# An antibody Fv against a Salmonella regulator

The target, a Salmonella regulator or one domain of it: MGESIITNIISIIRERQSADNAPVKIRDIADAAGLSIYQVRSYLEQLRAVGVLEKVNAGKGAPGLWRLL

The starting Fv: VH: EVQLVQSGAEVKKPGASVKVSCKASGYTSNDYAMHWVRQAPGQGLEWIGGILPVVDIKYYRRKFQGRVTMTADTSTSTVYMELSSLRSEDTAVYYCARQPIPLDDIVRGIVYWGQGTLVTVSS VL: DVQVTQSPSSLSASVGDRVTITCRSSQSLSDDDDYDFLSWYLHKPGKAPQLLIYDASSRASGVPDRFSGSGSGTDFTLTISSLQPEDFATYYCLQVYGNTQTFGQGTKVEIK

Antibody residues carry HC (heavy chain) or LC (light chain), and all others belong to the target. Numbering is sequential along each chain.

The site combined hydrophobic helical residues, including Ile6, Ile10, Tyr43 and Val50, with a charged region around Glu45, Arg48 and Lys55. The HC loops covered the former and CDR-L1 faced the latter. All structures and binding changes described here were computed, and none was measured in a laboratory.

## HC Asp31 to Gln, LC Tyr35 to Glu

HC Asp31, in CDR-H1, hydrogen-bonded to Ser4 and the Ile5 backbone and touched Ile6 and Tyr43. LC Tyr35, in CDR-L1, rested on Arg41. Swapping them for Gln and Glu probably cost affinity, by the prediction, and the starting Fv remained the parent sequence. The mutant could not be placed reliably on the target, so its contacts offered no explanation.

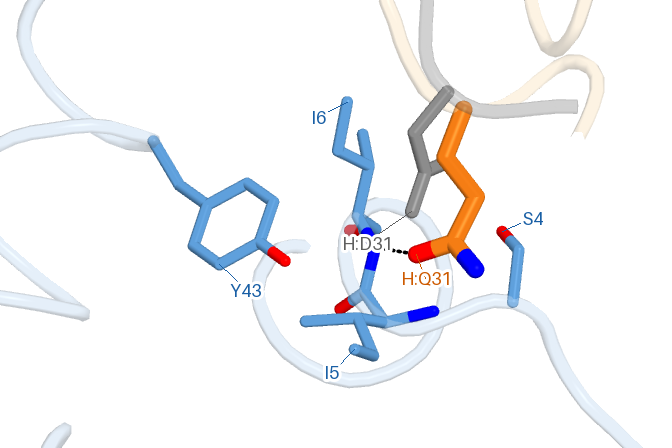
HC Asp31 to Gln beside Ser4, Ile5, Ile6 and Tyr43, with the old side chain gray, the new one orange and target residues blue. Here and below, any dashes link polar atoms that lie close in one sampled model; the description keeps to bonds found in a majority of the models.

## HC Ile106 to Thr, LC Phe37 to Leu

HC Ile106, in CDR-H3, had no consistent partner, while LC Phe37, in CDR-L1, lay against Glu45 and Arg48. With Thr and Leu in their places, predicted binding was inferior to that of the parent sequence. No dependable complex emerged, and neither swap could be singled out.

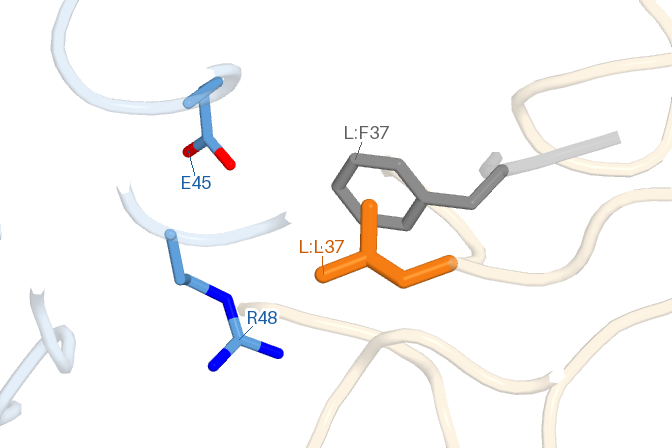
LC Phe37 to Leu beside Glu45 and Arg48.

## HC Val54 to Ile, HC Pro102 to Arg, LC Phe37 to Met

HC Val54, in CDR-H2, touched Ser4 and Ile6; HC Pro102, in CDR-H3, grazed Ser42; and LC Phe37 met Glu45 and Arg48. The mutant carrying Ile, Arg and Met was predicted to bind far more avidly and became the parent sequence.

HC Ile54 touched Ile6, LC Met37 touched Arg48, and the HC Arg102 backbone hydrogen-bonded to Gln46. HC His35 and HC Gln99 closed on Val50, whose backbone bonded to HC Tyr59, while hydrogen bonds to Ser4, Ile5 and Tyr43 disappeared. A closer fit around Gln46 and Val50 may have outweighed those losses, although this mutant did not separate the swaps.

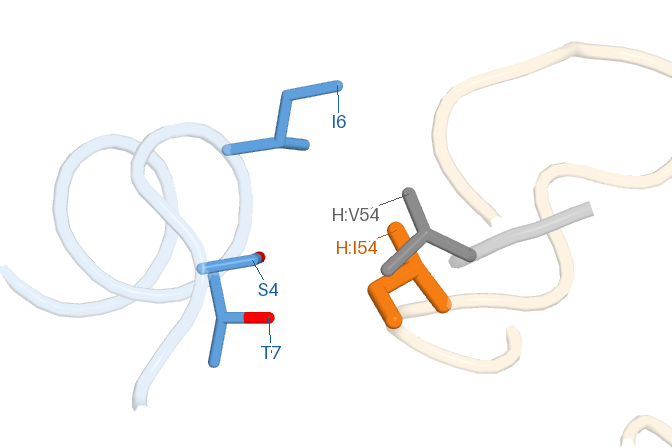
HC Val54 to Ile near Ser4, Ile6 and Thr7.

## HC Ile106 to Thr

HC Ile106 now leaned on Gln46. With Thr there, binding was expected to be weaker than the parent sequence's. The new residue made no lasting contact, and gains elsewhere at Ser4 and Gln39 did not compensate. The smaller, more polar side chain probably covered Gln46 less well.

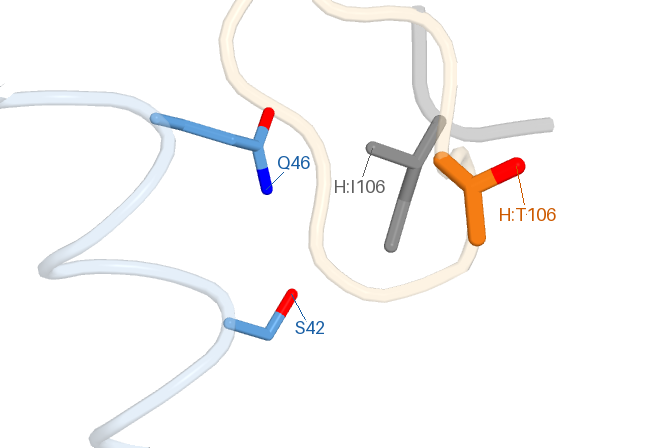
HC Ile106 to Thr beside Ser42 and Gln46.

## HC Ile101 to Gln, LC Asn99 to Ile

HC Ile101, in CDR-H3, sat among Ile6, Tyr43, Gln46 and Val50, and LC Asn99, in CDR-L3, touched Leu69. The prediction for Gln and Ile at these positions was a large loss of affinity, with no trustworthy binding arrangement. Burying an amide among largely nonpolar neighbours was a plausible cause, though the LC swap may have contributed.

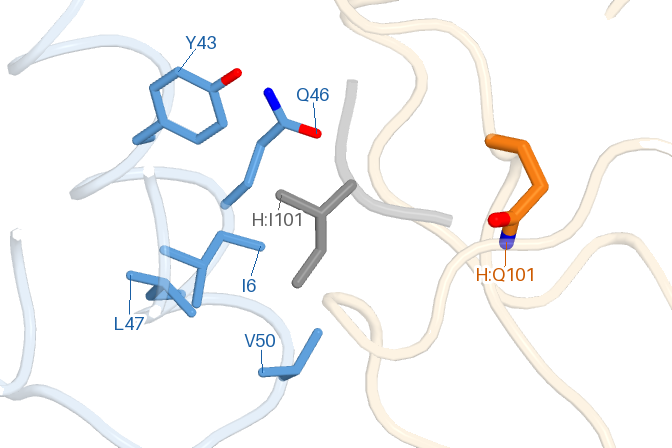
HC Ile101 to Gln, overlaid on the parent's pose among Ile6, Tyr43, Gln46, Leu47 and Val50.

## HC Ile101 to Trp, HC Leu103 to His, LC Gly98 to Leu

HC Ile101 occupied the same cluster, HC Leu103 rested on Tyr43, and LC Gly98 skimmed Arg48, Gly51 and Leu69. Introducing Trp, His and Leu made modelled binding far inferior to that of the parent sequence. The mutant's placement was uncertain. Crowding by the added bulk seemed possible but could not be assigned to one position.

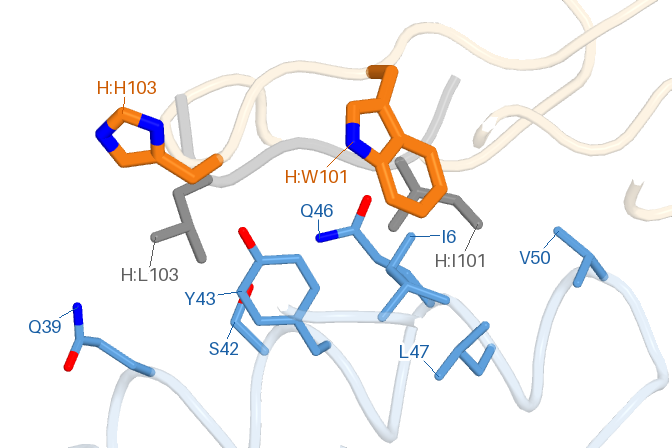
HC Ile101 to Trp and HC Leu103 to His, overlaid on the parent's pose near Ile6, Gln39, Tyr43, Gln46 and Val50.

## HC Ile54 to Val, LC Ser58 to Thr

HC Ile54 touched Ile6, whereas LC Ser58, in CDR-L2, had no regular contact. The mutant with Val and Thr was predicted to bind about as well as the parent sequence, which was retained. HC Val54 still reached Ile6, LC Thr58 remained unengaged, and HC Asp31 regained its bond to Ser4. The extra carbon of HC Ile54 had therefore probably mattered little in the earlier gain.

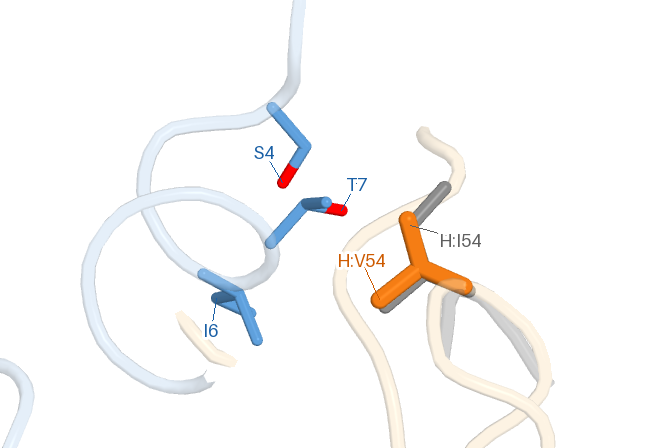
HC Ile54 to Val near Ser4, Ile6 and Thr7.

## HC Ile106 to Pro, LC Tyr35 to Arg

HC Ile106 lay against Gln46 and LC Tyr35 against Glu45. With Pro and Arg, binding was expected to be stronger, and both swaps entered the parent sequence.

LC Arg35 kept the contact with Glu45 and added a salt bridge to it, despite the nearby positive charges of Arg48 and Lys55. HC Pro106 only brushed Ser42 and Gln46, while other HC residues gained contacts with Ser4 and Gln39. Charge pairing, a stiffer CDR-H3 or both could have accounted for the improvement.

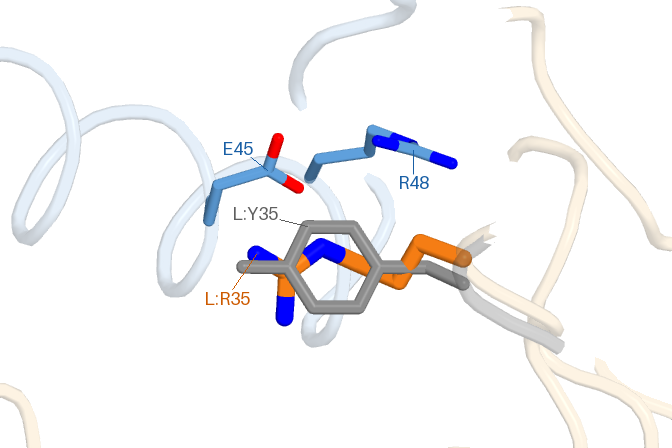
LC Tyr35 to Arg beside Glu45 and Arg48.

## HC Arg102 to Gln, LC Arg35 to Tyr, LC Met37 to Tyr

HC Arg102 bonded to Gln46 through its backbone, LC Arg35 paired with Glu45, and LC Met37 touched Arg48 and Ala49. Swapping in Gln, Tyr and Tyr brought a large predicted loss of affinity.

HC Gln102 preserved the backbone bond, but the salt bridge was gone, as was the contact of HC His35 with Val50. LC Tyr37 hydrogen-bonded to Glu45 and Arg48 but missed Ala49. The new hydrogen bonds apparently could not replace the lost charge pairing and packing.

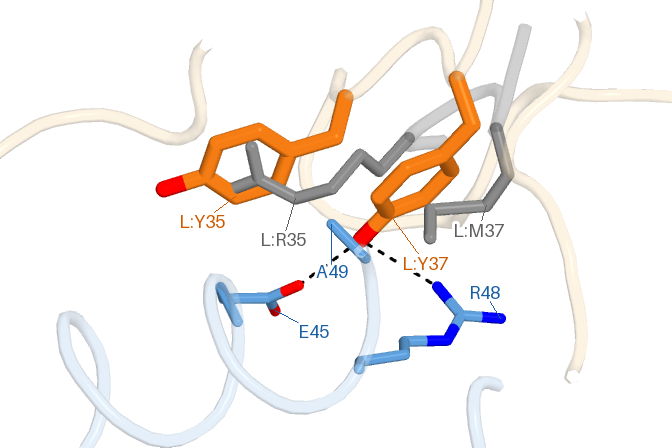
LC Met37 to Tyr and LC Arg35 to Tyr near Glu45, Arg48 and Ala49.

## LC Met37 to Phe

LC Met37 spanned Arg48 and Ala49. Restoring Phe alone left the binder inferior to the parent sequence in predicted binding. The ring kept Arg48 but lost Ala49; LC Asp31 also stopped packing against Arg48, and LC Asp32 lost its backbone bond to Asn57. Flexible Met probably fitted this spot better than a rigid ring.

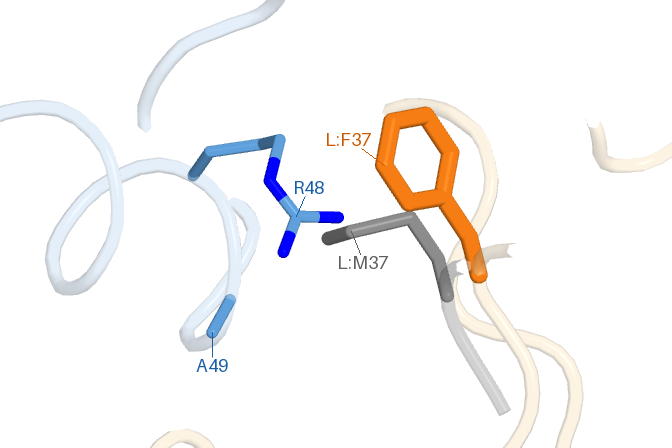
LC Met37 to Phe beside Arg48 and Ala49.

## HC His35 to Phe, HC Pro106 to Asn

HC His35, in CDR-H1, touched Val50, and HC Pro106 lightly met Ser42 and Gln46. The mutant with Phe and Asn was predicted to bind less avidly than the parent sequence. HC Phe35 still reached Val50, but HC Asn106 grazed only Ser42, and HC Arg108 lost its packing against Glu45 and Gln46. Removing the proline may have loosened the loop, although neither swap was tested alone.

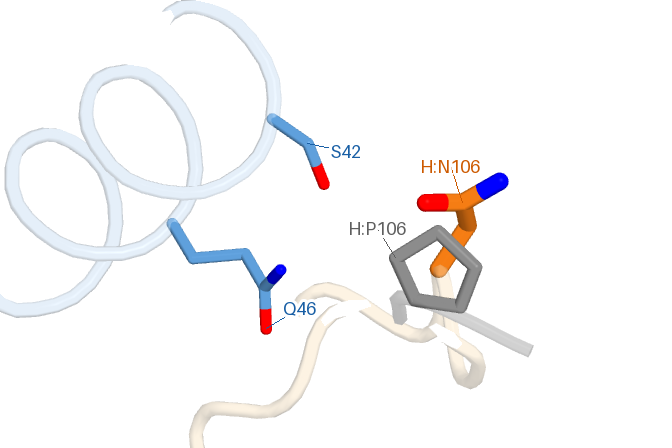
HC Pro106 to Asn beside Ser42 and Gln46.

## HC Ile57 to Val, HC Leu103 to Trp

HC Ile57, in CDR-H2, touched Val52, and HC Leu103 lay on Gln39 and Tyr43. With Val and Trp, binding was expected to be far weaker than the parent sequence's. Both positions kept their partners, and the indole also reached Tyr38, but HC contacts with Ile10, Val50 and Gly51 were lost. The large ring may have levered the HC away, or the shorter valine may have supported CDR-H2 less well.

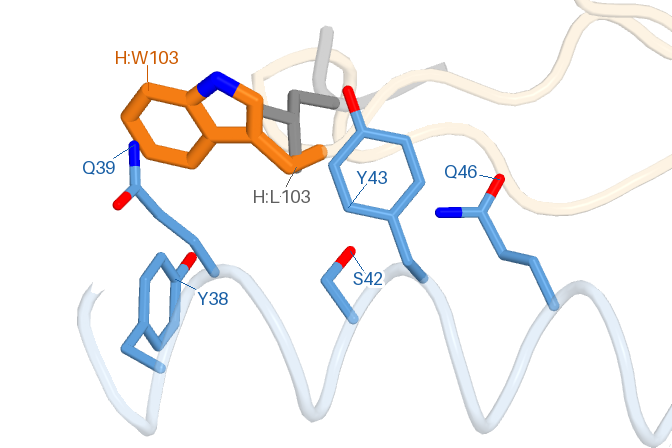
HC Leu103 to Trp among Tyr38, Gln39, Ser42, Tyr43 and Gln46.

## HC His35 to Ala, LC Val96 to Ala

HC His35 rested on Val50, while LC Val96, in CDR-L3, made glancing contact with Arg48 and Ala49. Trimming both to Ala gave a large computed drop in affinity. LC Ala96 touched Ala49, but HC Ala35 fell short of the target. HC Ile101 also lost Tyr43, and HC Arg102 its bond to Gln46, suggesting that one or both trimmed side chains had helped position CDR-H3.

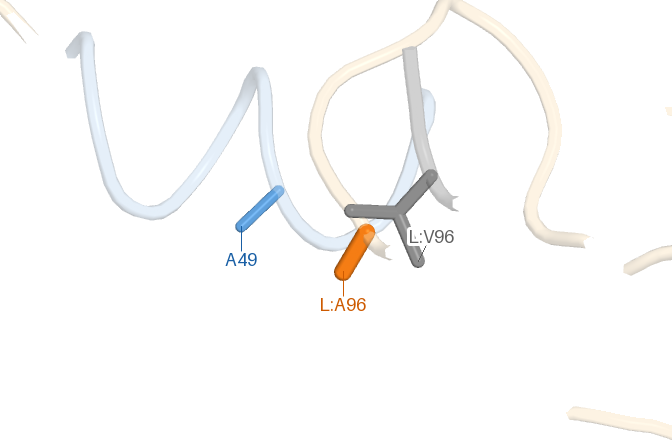
LC Val96 to Ala beside Ala49.

## HC Tyr59 to Arg, HC Leu103 to Asp, LC Asp32 to Glu

HC Tyr59, in CDR-H2, covered Val50 through Val52 and bonded to the Val50 backbone. HC Leu103 touched Gln39 and Tyr43, and LC Asp32 hydrogen-bonded along the loop from Asn57 through Gly59. With Arg, Asp and Glu, modelled binding was far inferior to that of the parent sequence.

HC Arg59 bonded instead to the Gly51 and Leu69 backbones, HC Asp103 kept only Tyr43, and LC Glu32 left the loop for Lys55. A salt bridge between LC Asp34 and Lys60 also broke. Each swap gave up established contacts, so any could have been responsible.

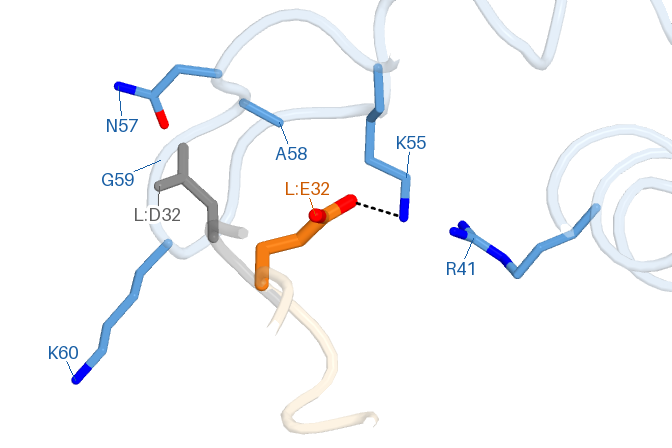
LC Asp32 to Glu near Lys55 and the loop from Asn57 through Lys60.

## LC Asp31 to Tyr

LC Asp31, in CDR-L1, formed salt bridges with Arg48 and Lys55 but lay close to negatively charged Glu45. The Tyr mutant was predicted to bind more avidly and became the parent sequence.

LC Tyr31 lay against Lys55 and Asn57. HC Ile101 and LC Gln101 gained contacts with Val50, although contacts with Ser4 and the backbone bond from LC Asp32 to Asn57 were lost. Ring packing and relief from repulsion were probably worth more than the salt bridges.

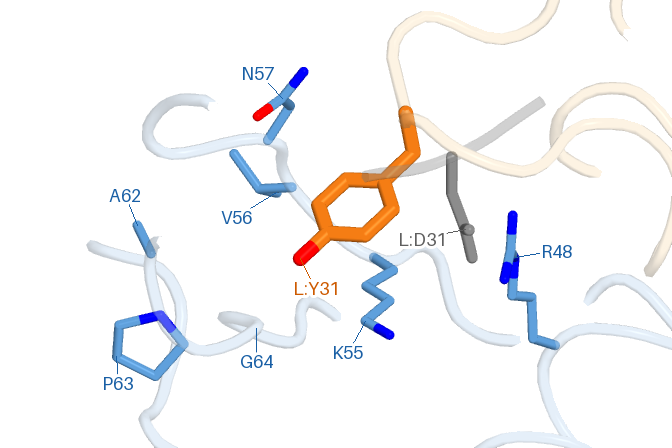
LC Asp31 to Tyr near Arg48, Lys55, Val56 and Asn57.

## LC Asn99 to Thr, LC Thr100 to Pro, LC Gln101 to Leu

In CDR-L3, LC Asn99 brushed Gly51 and Leu69, LC Thr100 had no stable partner, and LC Gln101 hydrogen-bonded to the Ala49 and Val50 backbones. With Thr, Pro and Leu, binding was expected to be far weaker than the parent sequence's.

The Fv shifted on the target. LC Thr99 engaged Ala49 and Val50, but LC Leu101 lost contact and HC Tyr59 lost its bond to Val50. Removing the glutamine amide was a likely cause, though proline may also have reshaped the loop.

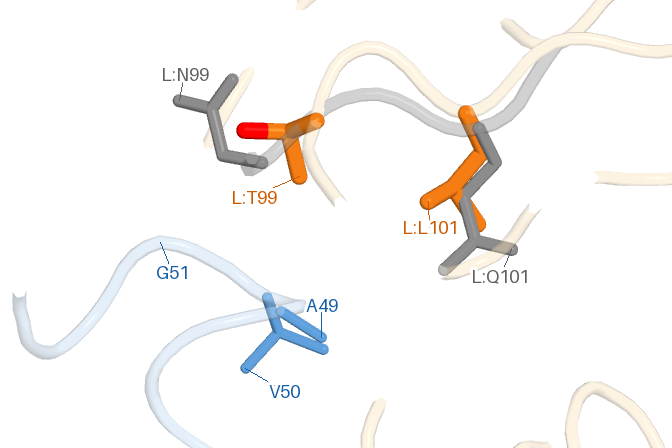
LC Asn99 to Thr and LC Gln101 to Leu near Ala49, Val50 and Gly51, with the parent overlaid on the mutant's pose.

## The resulting design

The best design carried HC Val54 to Ile, HC Pro102 to Arg, HC Ile106 to Pro, LC Asp31 to Tyr, LC Tyr35 to Arg and LC Phe37 to Met. Its interface was modelled with confidence, and its predicted binding was far better than the starting Fv's.

Its sequence: VH: EVQLVQSGAEVKKPGASVKVSCKASGYTSNDYAMHWVRQAPGQGLEWIGGILPIVDIKYYRRKFQGRVTMTADTSTSTVYMELSSLRSEDTAVYYCARQPIRLDDPVRGIVYWGQGTLVTVSS VL: DVQVTQSPSSLSASVGDRVTITCRSSQSLSYDDDRDMLSWYLHKPGKAPQLLIYDASSRASGVPDRFSGSGSGTDFTLTISSLQPEDFATYYCLQVYGNTQTFGQGTKVEIK

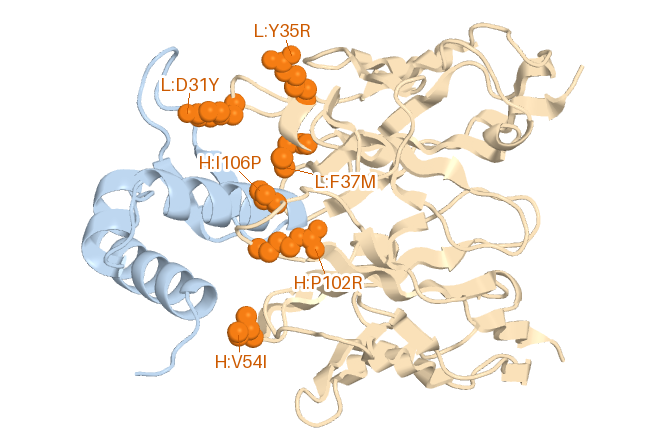
The final complex, with the target pale blue, the binder pale orange and the changed side chains as orange spheres.

## What this target wants from a binder

The predictions favored an interface centred on the helix from Tyr43 through Val50. Medium-sized aliphatic residues suited its nonpolar surface: HC Ile101 among Ile6, Tyr43, Gln46 and Val50, and HC Leu103 on Gln39 and Tyr43. HC His35 and HC Tyr59 flanked Val50, while HC Tyr59 and LC Gln101 supplied hydrogen bonds to the target backbone. Gln46 was met by the HC Arg102 backbone and by HC Pro106. Either Val or Ile served at HC position 54.

In the charged region, the predictions favored flexible LC Met37 over Arg48 and Ala49, and neutral, aromatic LC Tyr31 against Lys55 and Asn57, each supported by a single swap. Combined swaps also pointed to a positive LC Arg35 opposite Glu45.

They disfavored an acid near Glu45, an aromatic ring at LC position 37 and small polar residues at HC position 106. Less certainly, since the swaps came in groups, they argued against polar or oversized residues at HC positions 101 and 103, and against removing the side chains that held Ala49 and Val50.